The target is a YbjN domain-containing protein from Henriciella.

Target sequence: MKALYAMAAAACLPLAAQAGPVTPSDVEAVLEAYGAEIASSTGVGQDAHVINARLNDRSMYVRLDECDQFDECGIVVMFTAFEIDGDIDEETLLKTNRYNDSFPIGRAFVFPAEDGDGNLVGIDYVIDVSGESVIDGGDVQRFEQAVNTYVKHWVND

Starting binder sequence: SDAEVKAIVAELRKYIDIKLLEKLLAELLVEVMGEPDPDKMKEKFKIVKKALNAMIKELEDNDNASDAEKKKLRELKNFKIFLIYAYKRSQ

A model of the two together, with the target as the first chain:
Amino acid sequence: MKALYAMAAAACLPLAAQAGPVTPSDVEAVLEAYGAEIASSTGVGQDAHVINARLNDRSMYVRLDECDQFDECGIVVMFTAFEIDGDIDEETLLKTNRYNDSFPIGRAFVFPAEDGDGNLVGIDYVIDVSGESVIDGGDVQRFEQAVNTYVKHWVND
Amino acid sequence: SDAEVKAIVAELRKYIDIKLLEKLLAELLVEVMGEPDPDKMKEKFKIVKKALNAMIKELEDNDNASDAEKKKLRELKNFKIFLIYAYKRSQ
């Protein structure tokens, strides 16, 4: 049964597949095809996976969420962040809000640390891949462009 | 506790090979993020963050750091950012 009919079905499926949900291997392949280097890739708990990658000398992080027993996941989050010196102040919050108000791609965030260590600013990009959505190089490109815009905004605003 | 921080620093100090270091860091991430009790997860997060800060400071204070040690420093800083983000988003 599986040997003959599965081979015929499998040949059709790879041509039509790649619509979500996606696996960690699918995301790794998209990242590598775009030009990223995978530094590490590991499962976390029962339903998530994390990938640490580098693109153009910049770290980027990918988290896959809502993963099932076959490593098919419903959500992909790409992010990068920067540790900043000093306290999070009103100027930092306003600058972050202006990014979110001015630019349609990516979500700028501020993570203040409770103990005064590890204050972060950054950007993330969330993709719902559970339905008809897919992940491809265009998603990596949109994230890369959003990071570049965010960095320019942070420096110039 | 101070003893737990010291034990993690000792483990972090052992590895100059980036692949071995990345494996240890992944294990630390699983240890923190796999904890089902929110209060214990927060305690583990603080302990690992303190150990990372201690090792980062040790490497930053070394004016004669090798290329391998500079690469290790970058890896630790990147992992600290990743850990903080992962913890915050799990709340």

All structures and outcomes described here are computed predictions, and none has been confirmed by experiment.

The binder edit Tyr85Gly leaves the predicted hold on the target neither tighter nor looser, so the starting design remains the running best. In helix 4, Tyr85 lies against target Phe79, Phe109 and Phe111 and hydrogen-bonds to target Asp124. Glycine only grazes this surface, which suggests that the ring is dispensable despite its contacts.

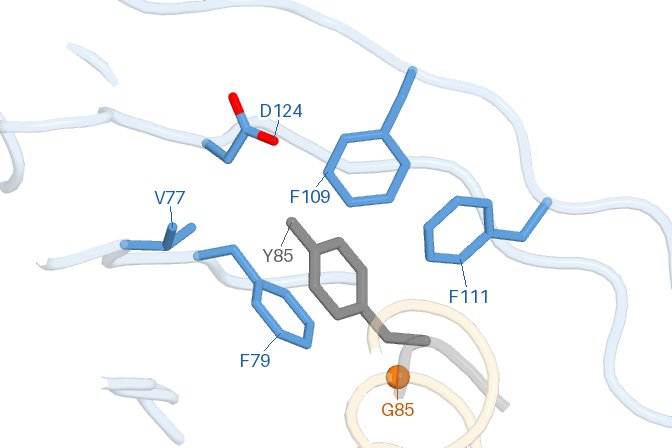
Tyr85Gly near target Phe79, Phe109, Phe111 and Asp124, with the old side chain in gray, the new residue in orange and target residues in blue. Each close-up shows one of several predicted models, with close polar atoms joined by dashes; a bond that most other predictions lack is treated as absent in the text.

The Tyr85Glu mutant is predicted to be about as able to bind as the running best and is not kept. Glutamate still touches target Phe79 and Phe111, and a salt bridge to target Arg63 may offset the lost contacts with target Phe109 and Asp124.

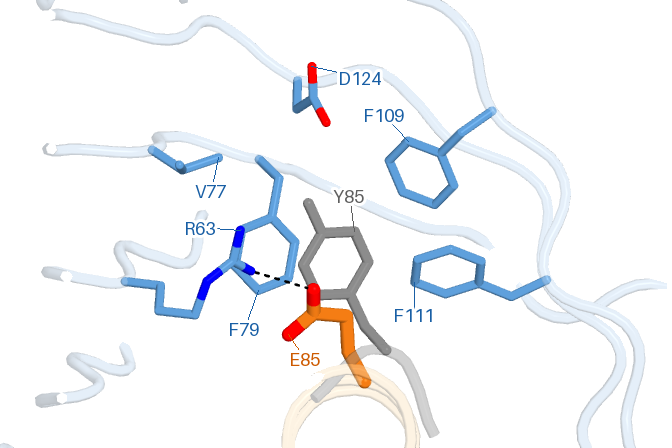
Tyr85Glu with target Arg63, Phe79, Phe109, Phe111 and Asp124.

Modelling Tyr85Arg suggests far poorer binding, and the edit is dropped. The mutant cannot be placed reliably on the target, so its contacts are unknown. Since glycine and glutamate are both tolerated, loss of the ring is an unlikely cause. A long, positive side chain may instead be repelled by nearby target Arg63.

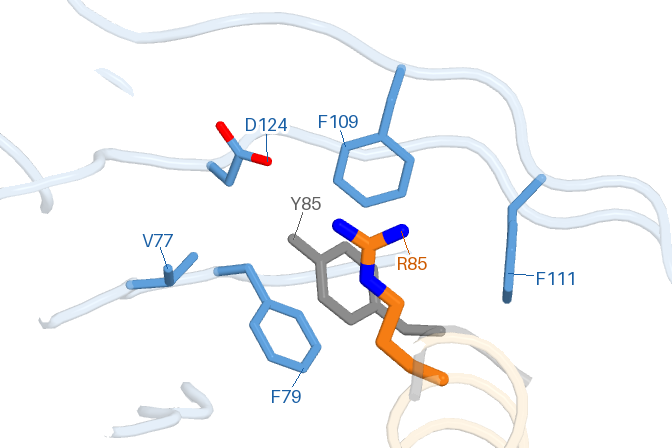
Tyr85Arg with target Val77, Phe79, Phe109, Phe111 and Asp124.

The computed affinity of Pro38Phe comes out about even with the running best, which stays unchanged. Neither proline nor phenylalanine makes a lasting target contact from this position in helix 3, so the added aromatic surface probably goes unused.

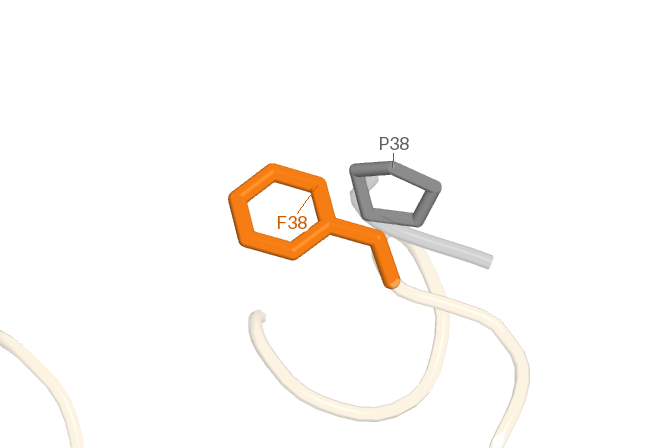
Pro38Phe, with no target residue close enough to be drawn.

The Ile81Trp mutant is expected to associate less readily than the running best and is set aside. Ile81, in helix 4, rests on target Ala81 and Leu120, whereas tryptophan keeps only the Leu120 contact. Binder Glu22 also loses contact with target Ala39, and binder Asn78 loses its backbone hydrogen bond to target Tyr61. The bulky indole may shift the binder out of its seat.

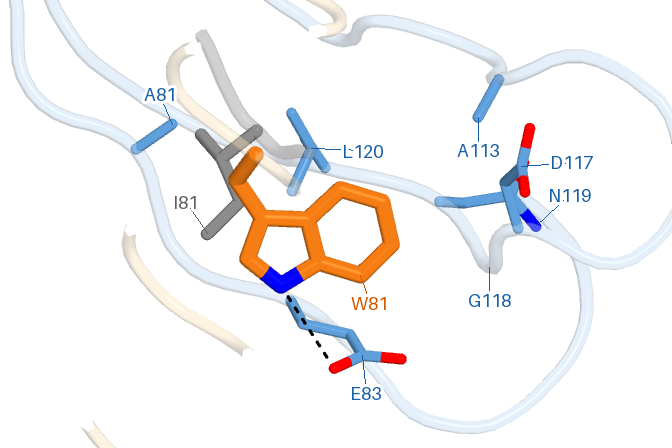
Ile81Trp with target Ala81, Glu83, Asp117 and Leu120.

With Phe82Leu, the predicted hold on the target is tighter, and this mutant becomes the running best. Phe82, in helix 4, contacts Val50, Tyr61 and Phe79 on the target's strands. Leucine keeps the first two and touches target Asn52 in place of Phe79, while binder Lys49 settles against target Asp117. A smaller, branched hydrophobic side chain appears to fit this patch better than a flat ring.

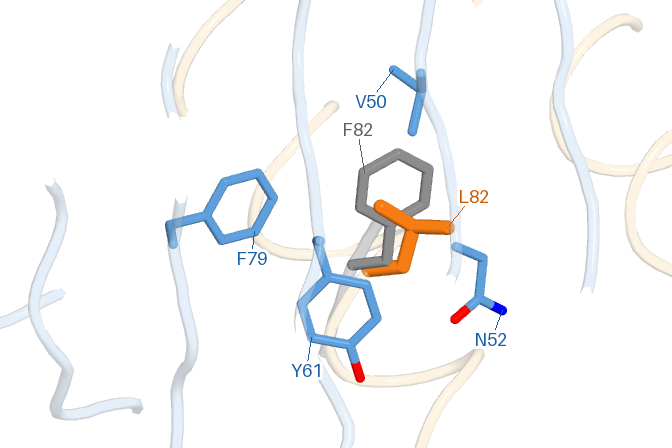
Phe82Leu with target Val50, Asn52, Tyr61 and Phe79.

Asn53Tyr is predicted to leave the binder less able to bind, so asparagine stays. From helix 3, Asn53 hydrogen-bonds to Asp117 in a target loop. Tyrosine merely leans on that residue, and an aromatic ring is probably a poor substitute for a polar bond to the carboxylate.

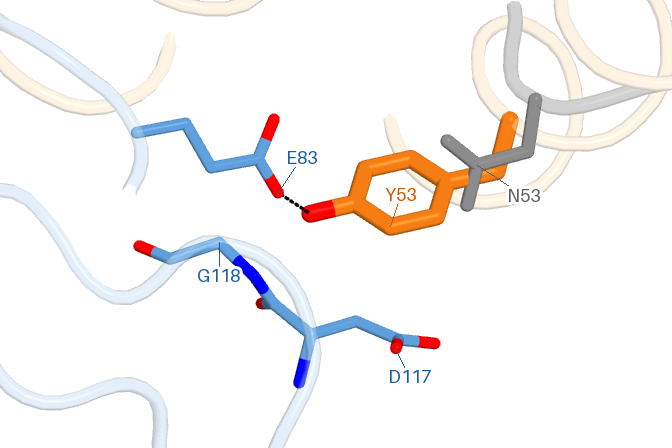
Asn53Tyr with target Glu83, Asp117 and Gly118.

Modelling Glu22His suggests better binding, and the edit joins Phe82Leu in the running best. Glu22, in helix 2, touches target Ala39 and forms a salt bridge with target Arg54. Histidine retains the Ala39 contact but gives up the salt bridge and finds no new partner, so the contacts do not explain the gain.

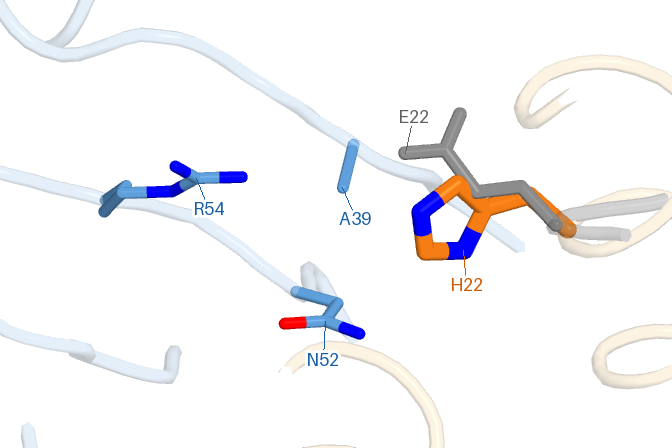
Glu22His with target Ala39, Asn52 and Arg54.

In predicted affinity, Lys49Arg is roughly level with the running best, and lysine is retained. Either side chain reaches from helix 3 to form salt bridges with target Asp115 and Asp117, also resting against Asp117 and hydrogen-bonding to its backbone. This acidic loop seems to accept a positive charge in either form.

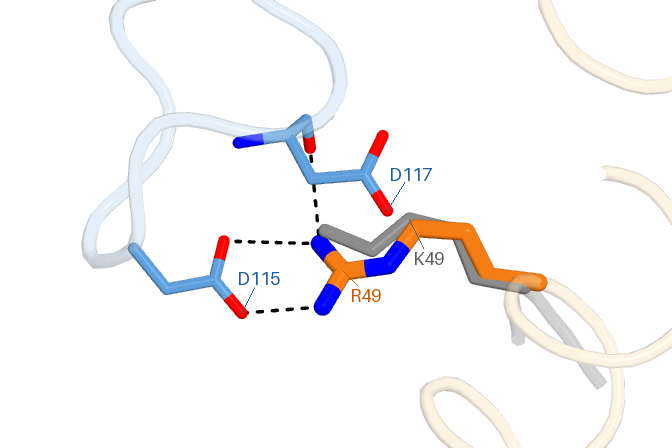
Lys49Arg with target Asp115 and Asp117.

The Ile81Gln mutant is expected to associate about as readily as the running best and is not carried forward. Binder Ile81 now contacts target Tyr61, Ala81 and Leu120. Glutamine stays against target Ala81 and hydrogen-bonds to its backbone and to Tyr61, while binder Leu82 picks up target Phe79. Polar bonds may compensate for lost hydrophobic contact, and comparison with tryptophan suggests that bulk matters more than polarity here.

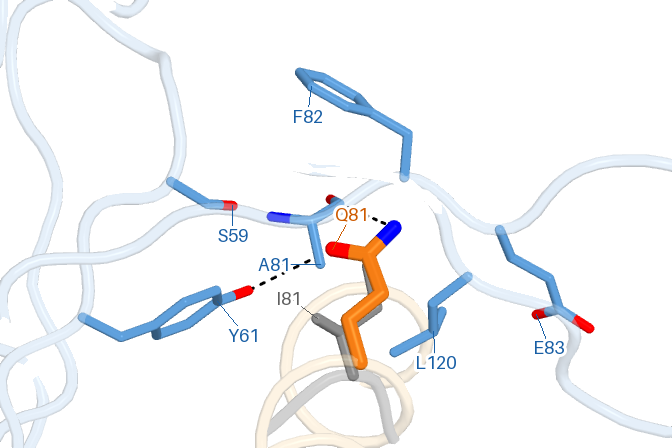
Ile81Gln with target Ser59, Tyr61, Ala81 and Leu120.

Val30Lys+Leu82Thr+Arg89Gly makes the predicted hold far looser, and none of these edits is kept. Position 30, in helix 2, only brushes target Thr42 and Gly43 with either side chain. Thr82 keeps target Tyr61 but loses Val50 and Asn52. In helix 4, Arg89 lies against target Arg63 and Phe111 and forms a salt bridge with target Asp124, whereas glycine scarcely reaches Arg63. Binder His22 gains a hydrogen bond to the backbone of target Ala39. The losses at positions 82 and 89 are plausible causes, but this mutant cannot separate the three edits.

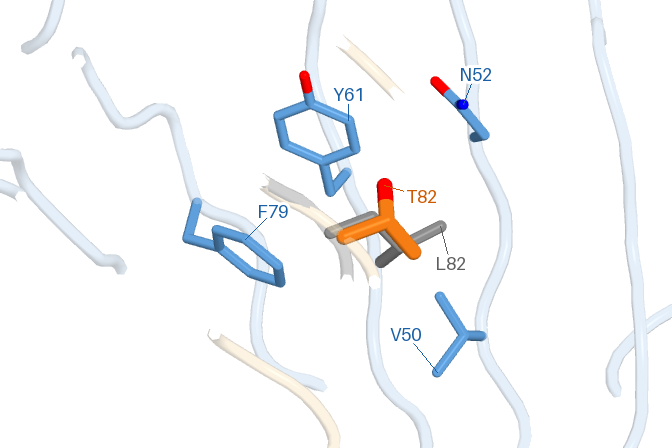
Leu82Thr with target Val50, Asn52, Tyr61 and Phe79.

The Asn53Arg+Arg74Lys+Ala86Leu mutant is predicted to be better able to bind and becomes the running best. Arg53 lies against target Asp117 and replaces the hydrogen bond with a salt bridge, although binder Lys49 loses its own bridge to that residue. In helix 4, Arg74 sits near the like charge of target Arg54, while Lys74 only skims target Asp57. Ala86 has no consistent partner, but Leu86 reaches target Val50 and Arg63, and binder Leu82 gains target Phe79. Charge pairing, reduced repulsion and fuller packing could each contribute, and no edit can be credited alone.

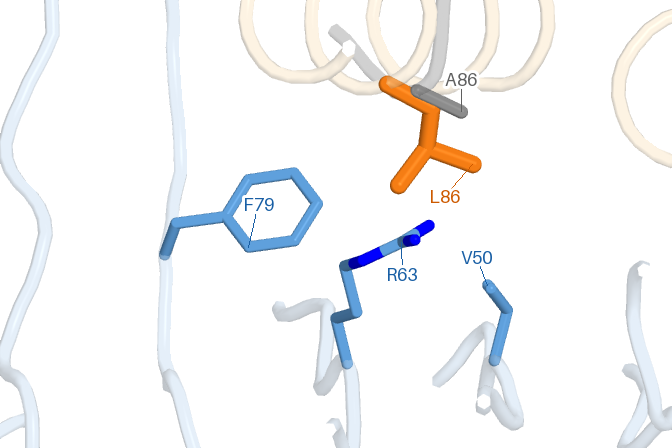
Ala86Leu with target Val50, Arg63 and Phe79.

Modelling Leu29Tyr points to much poorer binding, so leucine stays. Both residues reach from helix 2 to target Val44 and Val50, and the contacts alone do not account for the drop. One possibility is that these small hydrophobic partners cannot accommodate a larger ring with a polar hydroxyl.

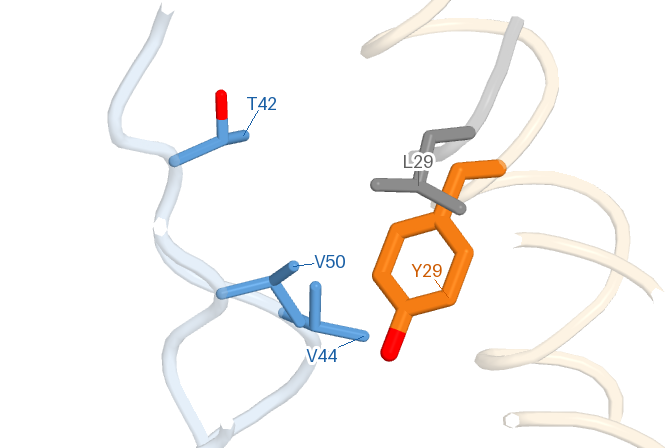
Leu29Tyr with target Thr42, Val44 and Val50.

The computed affinity of Leu82Gln falls behind the running best, and the edit is discarded. Leucine contacts target Val50, Asn52, Tyr61 and Phe79, of which glutamine keeps only Tyr61. Binder His22 gains a hydrogen bond to the backbone of target Ala39, and binder Leu86 reaches target Phe79, apparently without making up the loss. Together with Phe82Leu, this suggests a preference for a medium-sized nonpolar side chain.

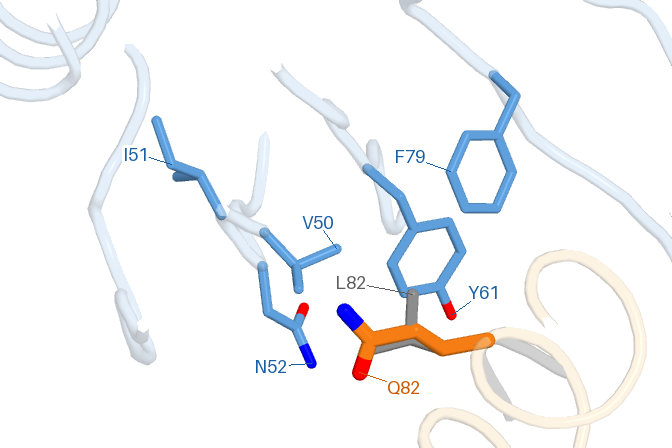
Leu82Gln with target Val50, Asn52, Tyr61 and Phe79.

The Arg89Pro mutant is expected to associate less readily than the running best and is not adopted. Although close to the positive charge of target Arg107, Arg89 rests on target Phe111 and pairs with target Asp124. Proline makes no stable contact. The lost interactions probably outweigh any relief from repulsion, and proline may also distort the end of helix 4.

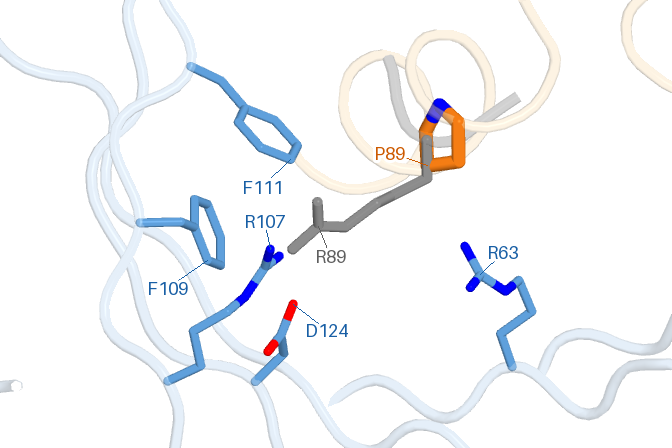
Arg89Pro with target Arg63, Arg107, Phe111 and Asp124.

With Lys88Asn, the predicted hold is essentially unchanged, and the running best stands. Lys88, in helix 4, contacts target Phe111 and hydrogen-bonds to the backbone of target Pro112. Asparagine keeps only the Phe111 contact, suggesting that the hydrogen bond adds little.

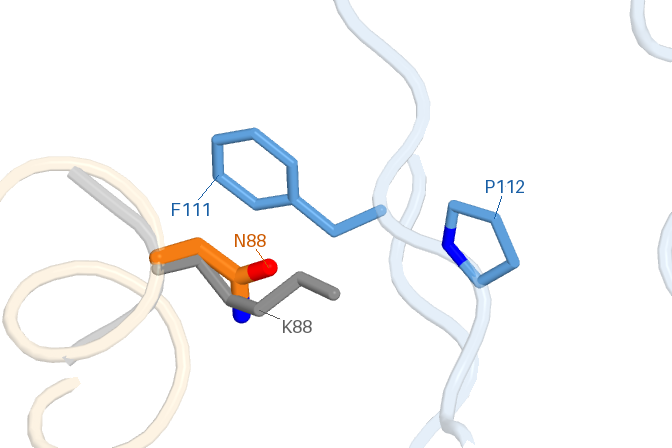
Lys88Asn with target Phe111 and Pro112.

The overall best design carries Glu22His+Asn53Arg+Arg74Lys+Phe82Leu+Ala86Leu. It is predicted to bind far better than the starting design, and its interface is modelled with confidence.

Final binder sequence: SDAEVKAIVAELRKYIDIKLLHKLLAELLVEVMGEPDPDKMKEKFKIVKKALRAMIKELEDNDNASDAEKKKLKELKNFKILLIYLYKRSQ

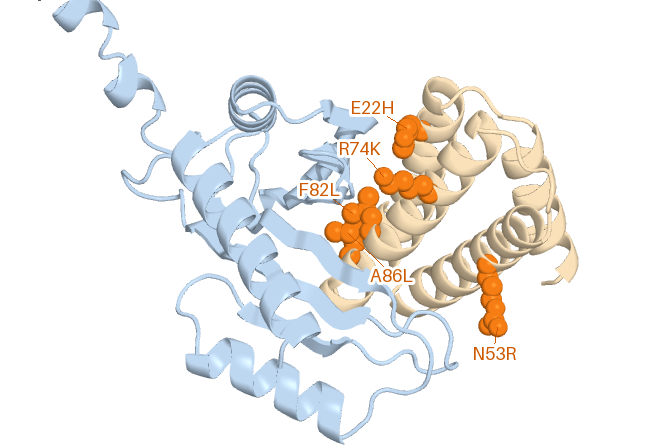
The final complex, with the target in pale blue, the binder in pale orange and side chains that differ from the start as orange spheres.

The predictions favor a binder that covers the target's strands with medium-sized aliphatic side chains: Leu29 on target Val44 and Val50, and Leu82 on target Val50, Asn52, Tyr61 and Phe79. Binder Leu86 extends this patch, though it is tested only in combination. Binder position 81 accepts isoleucine or glutamine, and position 22 does better with histidine than with glutamate.

Around this core, the predictions favor polar or positive partners for the target's acidic residues. These are lysine or arginine at binder position 49 for target Asp115 and Asp117, asparagine or arginine at 53 for target Asp117, and arginine at 89 for target Asp124. Binder Pro38, Tyr85 and Lys88 each tolerate some substitution. The choices to avoid are tyrosine at 29 or 53, tryptophan at 81, phenylalanine or glutamine at 82, arginine at 85 and proline at 89.